The target is a bacterial DUF1737 domain-containing protein.

Target sequence: MTVATSTASPANTTQASAPPDGLPAYRLLTGPDDASFCRRVSDALALGYRLYGSPAATFNGQTVIVAQAIVWPGVVD

Starting minibinder: DEELLEKFEEKLNKVVDEAVDKGASKEELKEAGDKVVEEFEKAVKGENAKALAAAFKAIVDVFVDAVWDAKS

Predicted structure:
Amino acid sequence: MTVATSTASPANTTQASAPPDGLPAYRLLTGPDDASFCRRVSDALALGYRLYGSPAATFNGQTVIVAQAIVWPGVVD
Amino acid sequence: DEELLEKFEEKLNKVVDEAVDKGASKEELKEAGDKVVEEFEKAVKGENAKALAAAFKAIVDVFVDAVWDAKS
Repeated sequence: MTVATSTASPANTTQASAPPDGLPAYRLLTGPDDASFCRRVSDALALGYRLYGSPAATFNGQTVIVAQAIVWPGVVD
Repeated sequence: DEELLEKFEEKLNKVVDEAVDKGASKEELKEAGDKVVEEFEKAVKGENAKALAAAFKAIVDVFVDAVWDAKS
């Protein structure tokens, strides 16, 4: 929850450092096709992630689920 | 179900991150993601389970392709 609220490094300028709080360098965000999902994406961008590829939409039998891959810039092995 | 999706997302991200850390091939990433889908399909009961699993599978395929492409 807020356990990993230790001081996070600022966003990099040329080379990305690792994401804060041991978050993975490659993440998938999923959610309903509404504003709550957009908010989650915006929060991730503010943290320092960047979008990777276009969002995907799929139908789960009831509703549309949206998915967006995000990546921490410069984290490549 | 929003709560279920959140748990699926959390598990998938963890499994994929661990697999990448171990140097998994693209095929191994897909297999790891497929196992997460299977786990959640078994946890969901009712007629919606198959549709939900299919949606999760599509999400896994997208994510694995993105991860592999980004790391290569």

All structures and binding changes described here are computed predictions, not measurements.

With D17N+L52M, predicted binding improves, and the variant becomes the baseline. In the binder's first helix, D17 only packs against target P24, whereas N17 also reaches target Y26 and hydrogen bonds to its backbone. An amide can donate a hydrogen bond where a carboxylate cannot, which may explain the gain. M52, in the binder's third helix, touches target N60 as leucine does, though its contribution cannot be separated out.

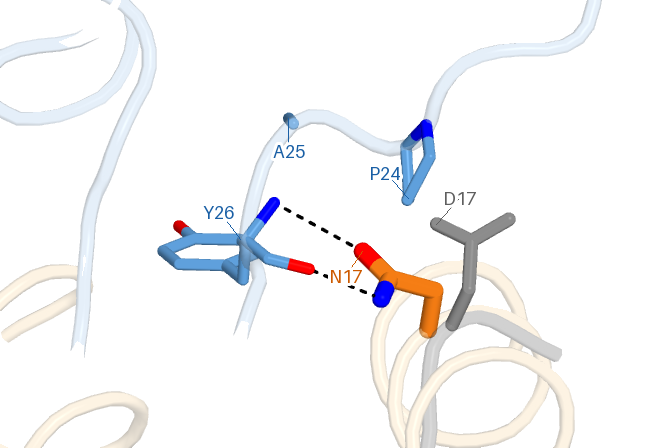
D17N beside target P24, A25 and Y26, with the old side chain gray, the new one orange and target residues blue. Each close-up shows one of several predicted models, with close polar atoms joined by dashes; a bond that most other predictions lack is treated as absent in the text.

The binder bearing E2M+A66E is predicted to bind about as well as the baseline, which stays in place. Near the binder's N-terminus, M2 grazes target P32, T63 and I65, where glutamate has no lasting contact. In the third helix, E66 rests against target Y52 just as alanine does, so the added charge finds no evident partner.

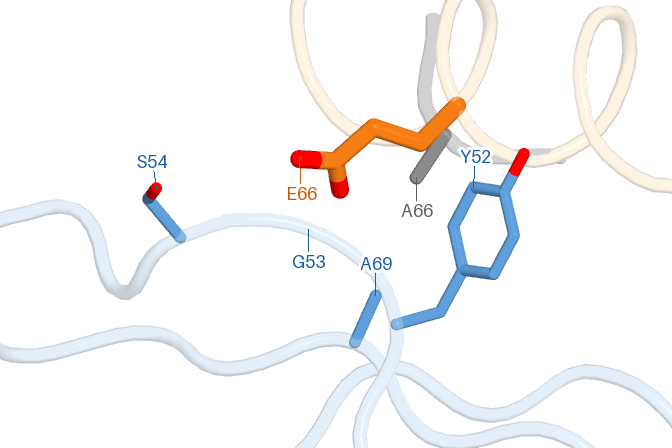
A66E with target Y52, G53, S54 and A69.

The next variant, D1A+E9K, greatly hurts modelled binding and is dropped. Binder position 1 has no stable target contact either way. E9, in the binder's first helix, packs on target L28 and L29, hydrogen bonds to the side chain and backbone of T30, and forms a salt bridge with R40. K9 holds on to T30 alone and brings a positive charge close to R40, the likely source of much of the loss.

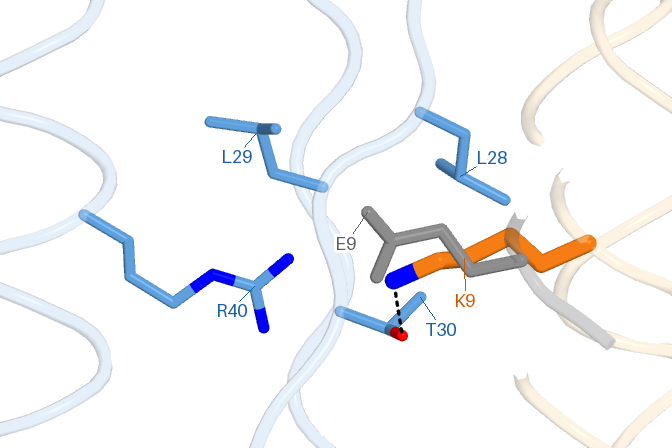
E9K with target L28, L29, T30 and R40.

For E9R+A66V+A70R, predicted binding is sharply diminished, and the baseline stands. No reliable bound structure emerges, so the new contacts are unknown. Binder R9 could repel target R40, while V66 and R70 add bulk where two third-helix alanines meet target Y52. Any of these could contribute.

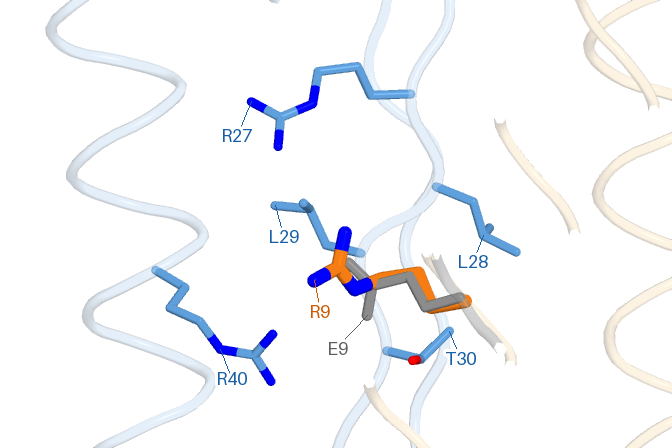
E9R with target R27, L28, L29, T30 and R40.

With E9D+A51V+K71A, computed binding weakens, and the mutations are not kept. Binder D9 retains the negative charge and a hydrogen bond to target T30, but loses L28, L29, the T30 backbone and R40, plausibly because it is a methylene shorter. In the third helix, binder position 51 only skims target F59 to G61, and position 71 only skims target Y26, both before and after.

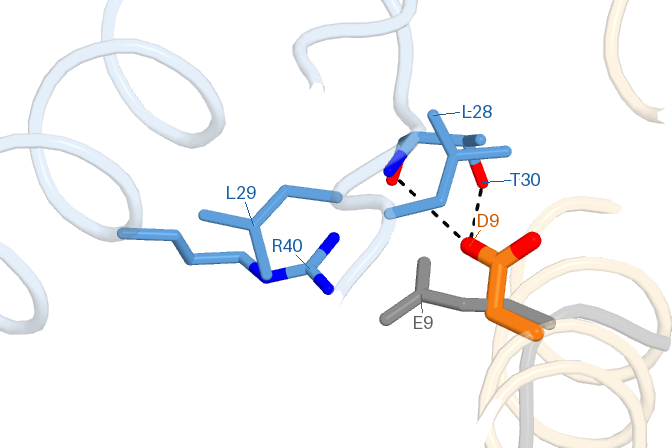
E9D with target L28, L29, T30 and R40.

The binder carrying E9T+A70M is expected to bind about as well as the baseline and does not replace it. Binder T9 has no salt bridge, yet it packs on target L28 and T30 and hydrogen bonds to T30. M70 gives up alanine's backbone hydrogen bond to target Y52 but spreads across target Y26, Y52, V71 and V76. Either threonine is an adequate substitute or the added nonpolar contact offsets its cost.

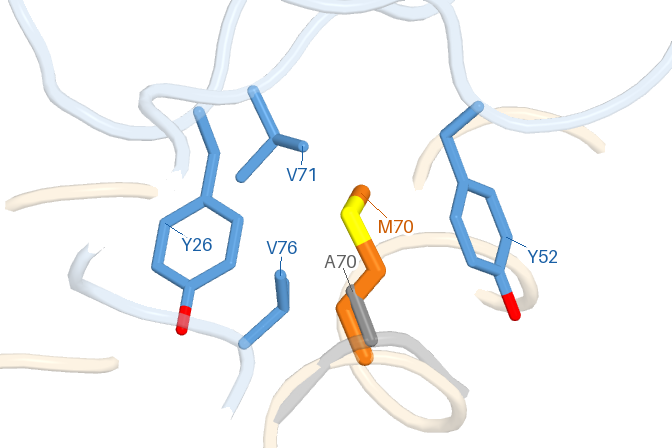
A70M with target Y26, Y52, V71 and V76.

Testing D1E+E9D+D69E shows that it hurts predicted binding, so it is set aside. Here binder D9 keeps the salt bridge to target R40 but loses L28, L29 and T30, suggesting that aspartate cannot span everything glutamate does. In the third helix, E69 still packs on target Y52 but lacks the hydrogen bond that D69 makes to it. Binder E1 merely brushes target Q62.

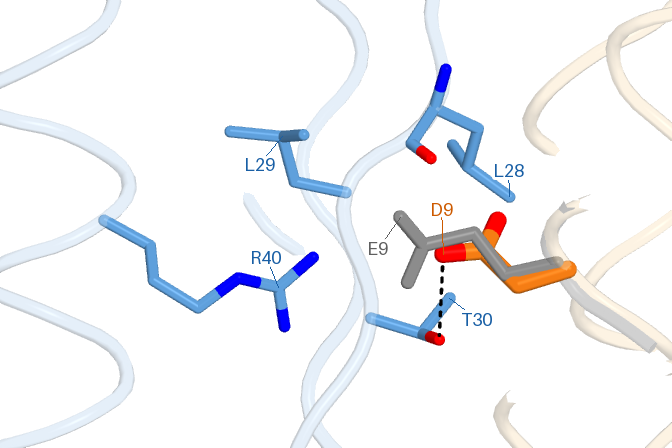
E9D with target L28, L29, T30 and R40.

For E9Y+A55Q+D69A, modelled binding is greatly diminished, and nothing carries forward. The binder cannot be placed with confidence. The mutations put a large ring at position 9, lengthen a third-helix alanine that sits against target N60, and remove the side chain that hydrogen bonds to target Y52. Their effects cannot be untangled.

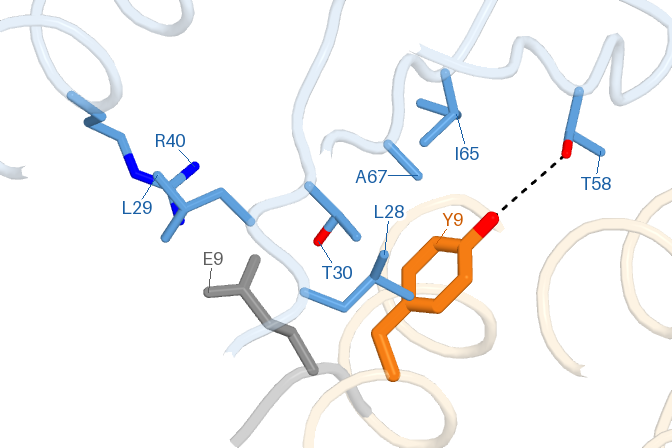
E9Y with target L28, L29, T30, R40, T58, I65 and A67.

With E9W+A58N, predicted binding weakens severely, leaving the baseline unchanged. Again there is no dependable bound structure. Binder A58, in the third helix, makes only glancing contact with target T58, so suspicion falls mainly on W9, whose bulky ring seems a poor substitute for glutamate's polar contacts.

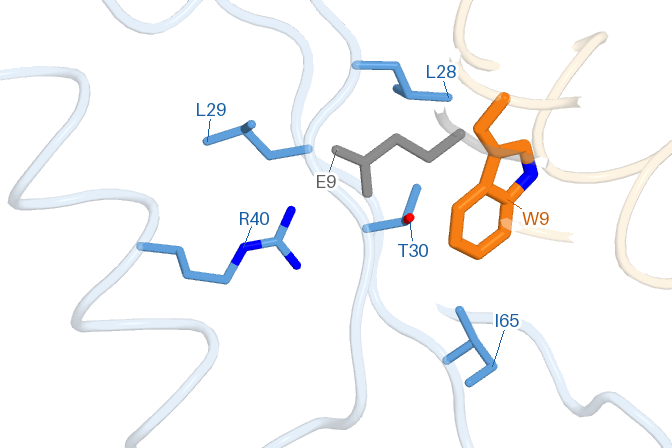
E9W with target L28, L29, T30, R40 and I65.

The binder with A51I+V62I is predicted to hold the target about as well as the baseline, which is retained. In the third helix, I51 settles against target G61, and I62 meets target A56 as valine does. Binder M52 loses target N60 and binder D69 loses its hydrogen bond to target Y52, perhaps cancelling any benefit from the larger side chains.

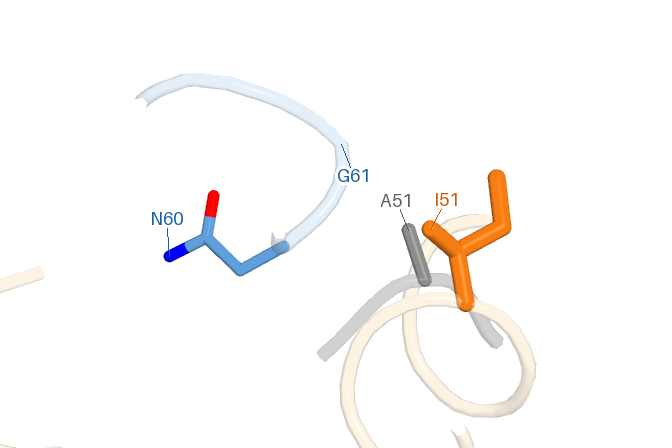
A51I with target N60 and G61.

The pair N13Y+I59L hurts computed binding and is discarded. In the binder's first helix, N13 hydrogen bonds to the backbone of target L28, while Y13 instead packs on target P24 and R27. In the third helix, position 59 shifts from target L28 and T30 to T58 and A67. Both mutations thus withdraw from the target strand that carries L28, which may account for the decline.

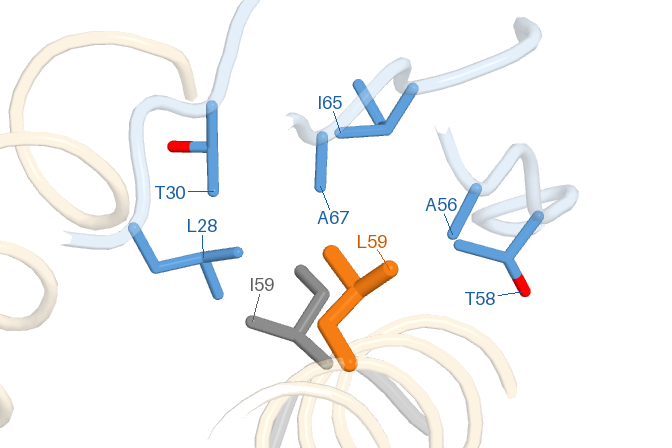
I59L with target L28, T30, A56, T58, I65 and A67.

For L5I+N13I+F63V, expected binding is much diminished, and the baseline stays. No trustworthy complex is predicted. In the baseline, first-helix L5 packs on target T30 and I65, and third-helix F63 lies across target Y26, R27 and L28. Binder V63 is probably too small to cover that surface, and I13 has no amide side chain to offer the target backbone, but neither effect is isolated.

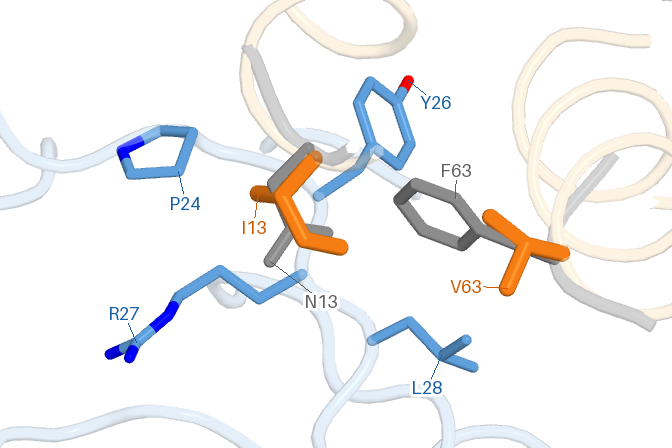
N13I and F63V, with the variant overlaid on the earlier design's pose, beside target P24, Y26, R27 and L28.

With E2N+I59L+A66Q, predicted binding improves, and this becomes the baseline. Binder N2, like glutamate, has no lasting target contact. L59 trades target L28 and T30 for T58, and Q66 packs on target Y52 as alanine does. Elsewhere, binder F63 gains target A69 and binder V62 loses target A56. These contacts do not clearly explain the gain, but leucine is evidently acceptable at 59, which points to N13Y as the likelier liability in the earlier pair.

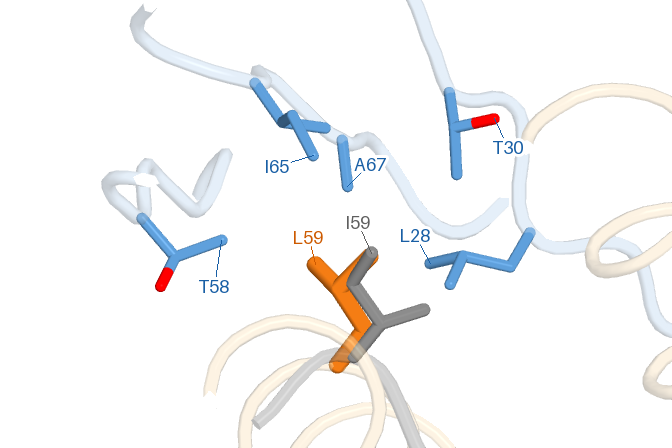
I59L with target L28, T30, T58, I65 and A67.

The binder bearing E6L+N48A is predicted to bind better than the baseline and takes its place. In the first helix, L6 lightly touches target T30 and R40, where glutamate has no stable contact. In the third helix, A48 gives up asparagine's packing on target G61. Binder L5 and V62 regain target G31 and A56, respectively, while binder M52 and F63 lose target N60 and A69. A subtle reseating may help, or the helix-favoring new residues may, but the contacts do not settle it.

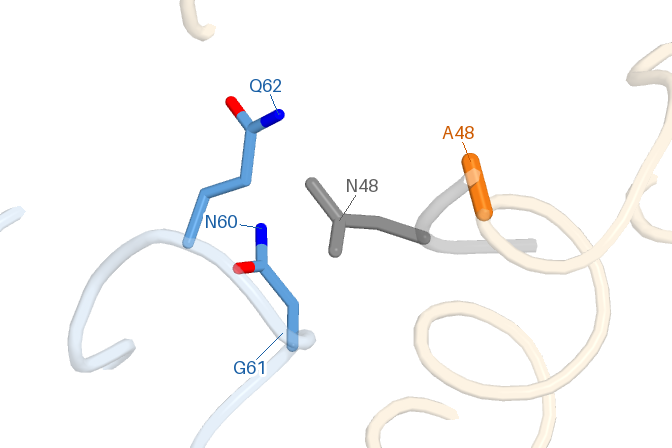
N48A with target N60, G61 and Q62.

The combination L5M+A70L hurts modelled binding and is not adopted. Binder M5 keeps target T30 and I65 but misses G31. L70 extends alanine's packing on target Y52 and V76 to Y26 and V71, yet the backbone hydrogen bond to Y52 disappears, along with the packing of binder D69 against that ring.

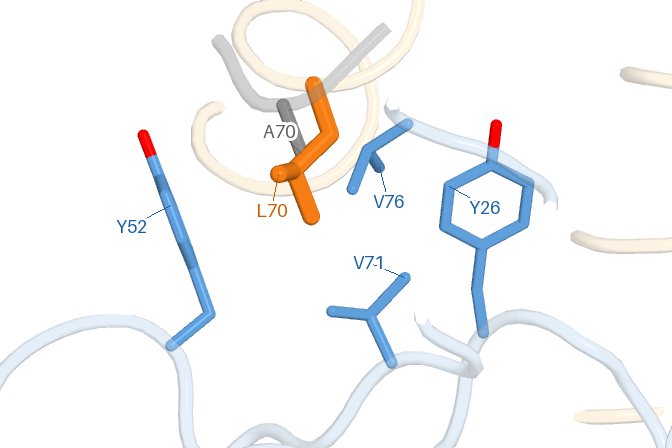
A70L with target Y26, Y52, V71 and V76.

For A51K+A70L, predicted binding is diminished, so the baseline remains. Binder K51 packs on target G61, which alanine only grazes, and L70 repeats its trade of a hydrogen bond for broader packing. Two declines sharing A70L suggest that leucine fits poorly here. Methionine loses the same bond in a variant that holds level, so leucine's branched shape may matter too.

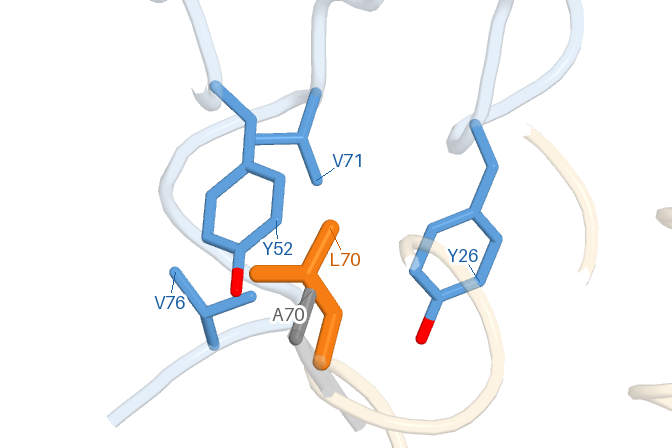
A70L with target Y26, Y52, V71 and V76.

With K45G+K71L, computed binding holds about steady, and the baseline is kept. Binder position 45 lies in a loop and has no stable target contact with either residue. L71 packs on target Y26 more fully than lysine does, while binder V62 slips off target A56, for no net gain.

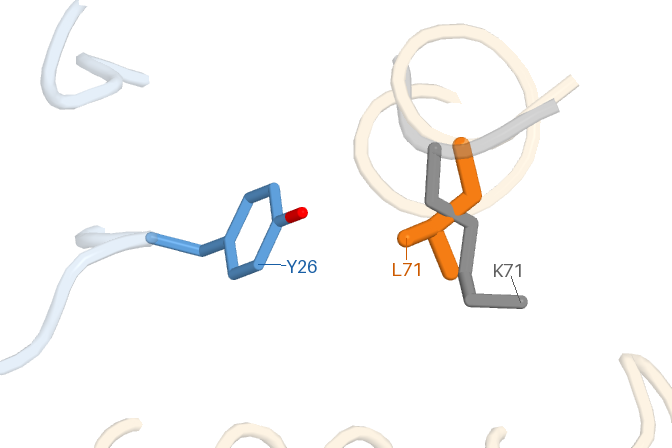
K71L with target Y26.

The best design carries E2N+E6L+D17N+N48A+L52M+I59L+A66Q. It is predicted to bind far better than the starting minibinder, with a confidently modelled interface.

Final sequence: DNELLLKFEEKLNKVVNEAVDKGASKEELKEAGDKVVEEFEKAVKGEAAKAMAAAFKALVDVFVDQVWDAKS

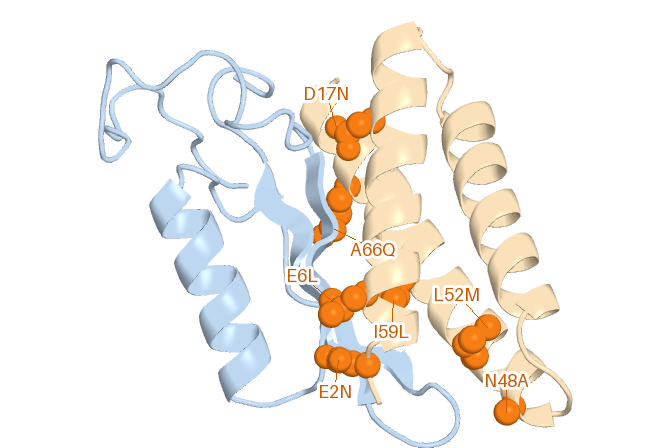
The whole final complex, with the target pale blue, the binder pale orange and side chains that differ from the start shown as orange spheres.

The predictions favor a first helix that offers hydrogen bonds along the target's A25 to T30 stretch. Binder E9 reaches target T30 and R40 while packing on L28 and L29, N13 bonds to the L28 backbone, and N17 bonds to the backbone of A25 and Y26. Binder L5 adds nonpolar contact with target T30, G31 and I65.

On the third helix, the favored designs keep an aromatic F63 over target Y26 to L28, small A55 against target T58 and N60, and aliphatic L59, V62 and V67 against target T58, A56 and Y26, respectively. Target Y52 is met by binder Q66, D69 and A70, with hydrogen bonds from the D69 side chain and the A70 backbone. Binder positions 2, 45 and 66 appear more forgiving.

Since every variant combines mutations, the cautions are inferences. The predictions disfavor positive, aromatic or aspartate side chains at binder position 9, where threonine is the only replacement seen without a net loss. They also argue against tyrosine or isoleucine in place of N13, and against leucine at 70. Added bulk shows no predicted benefit where it displaces hydrogen bonds to this target.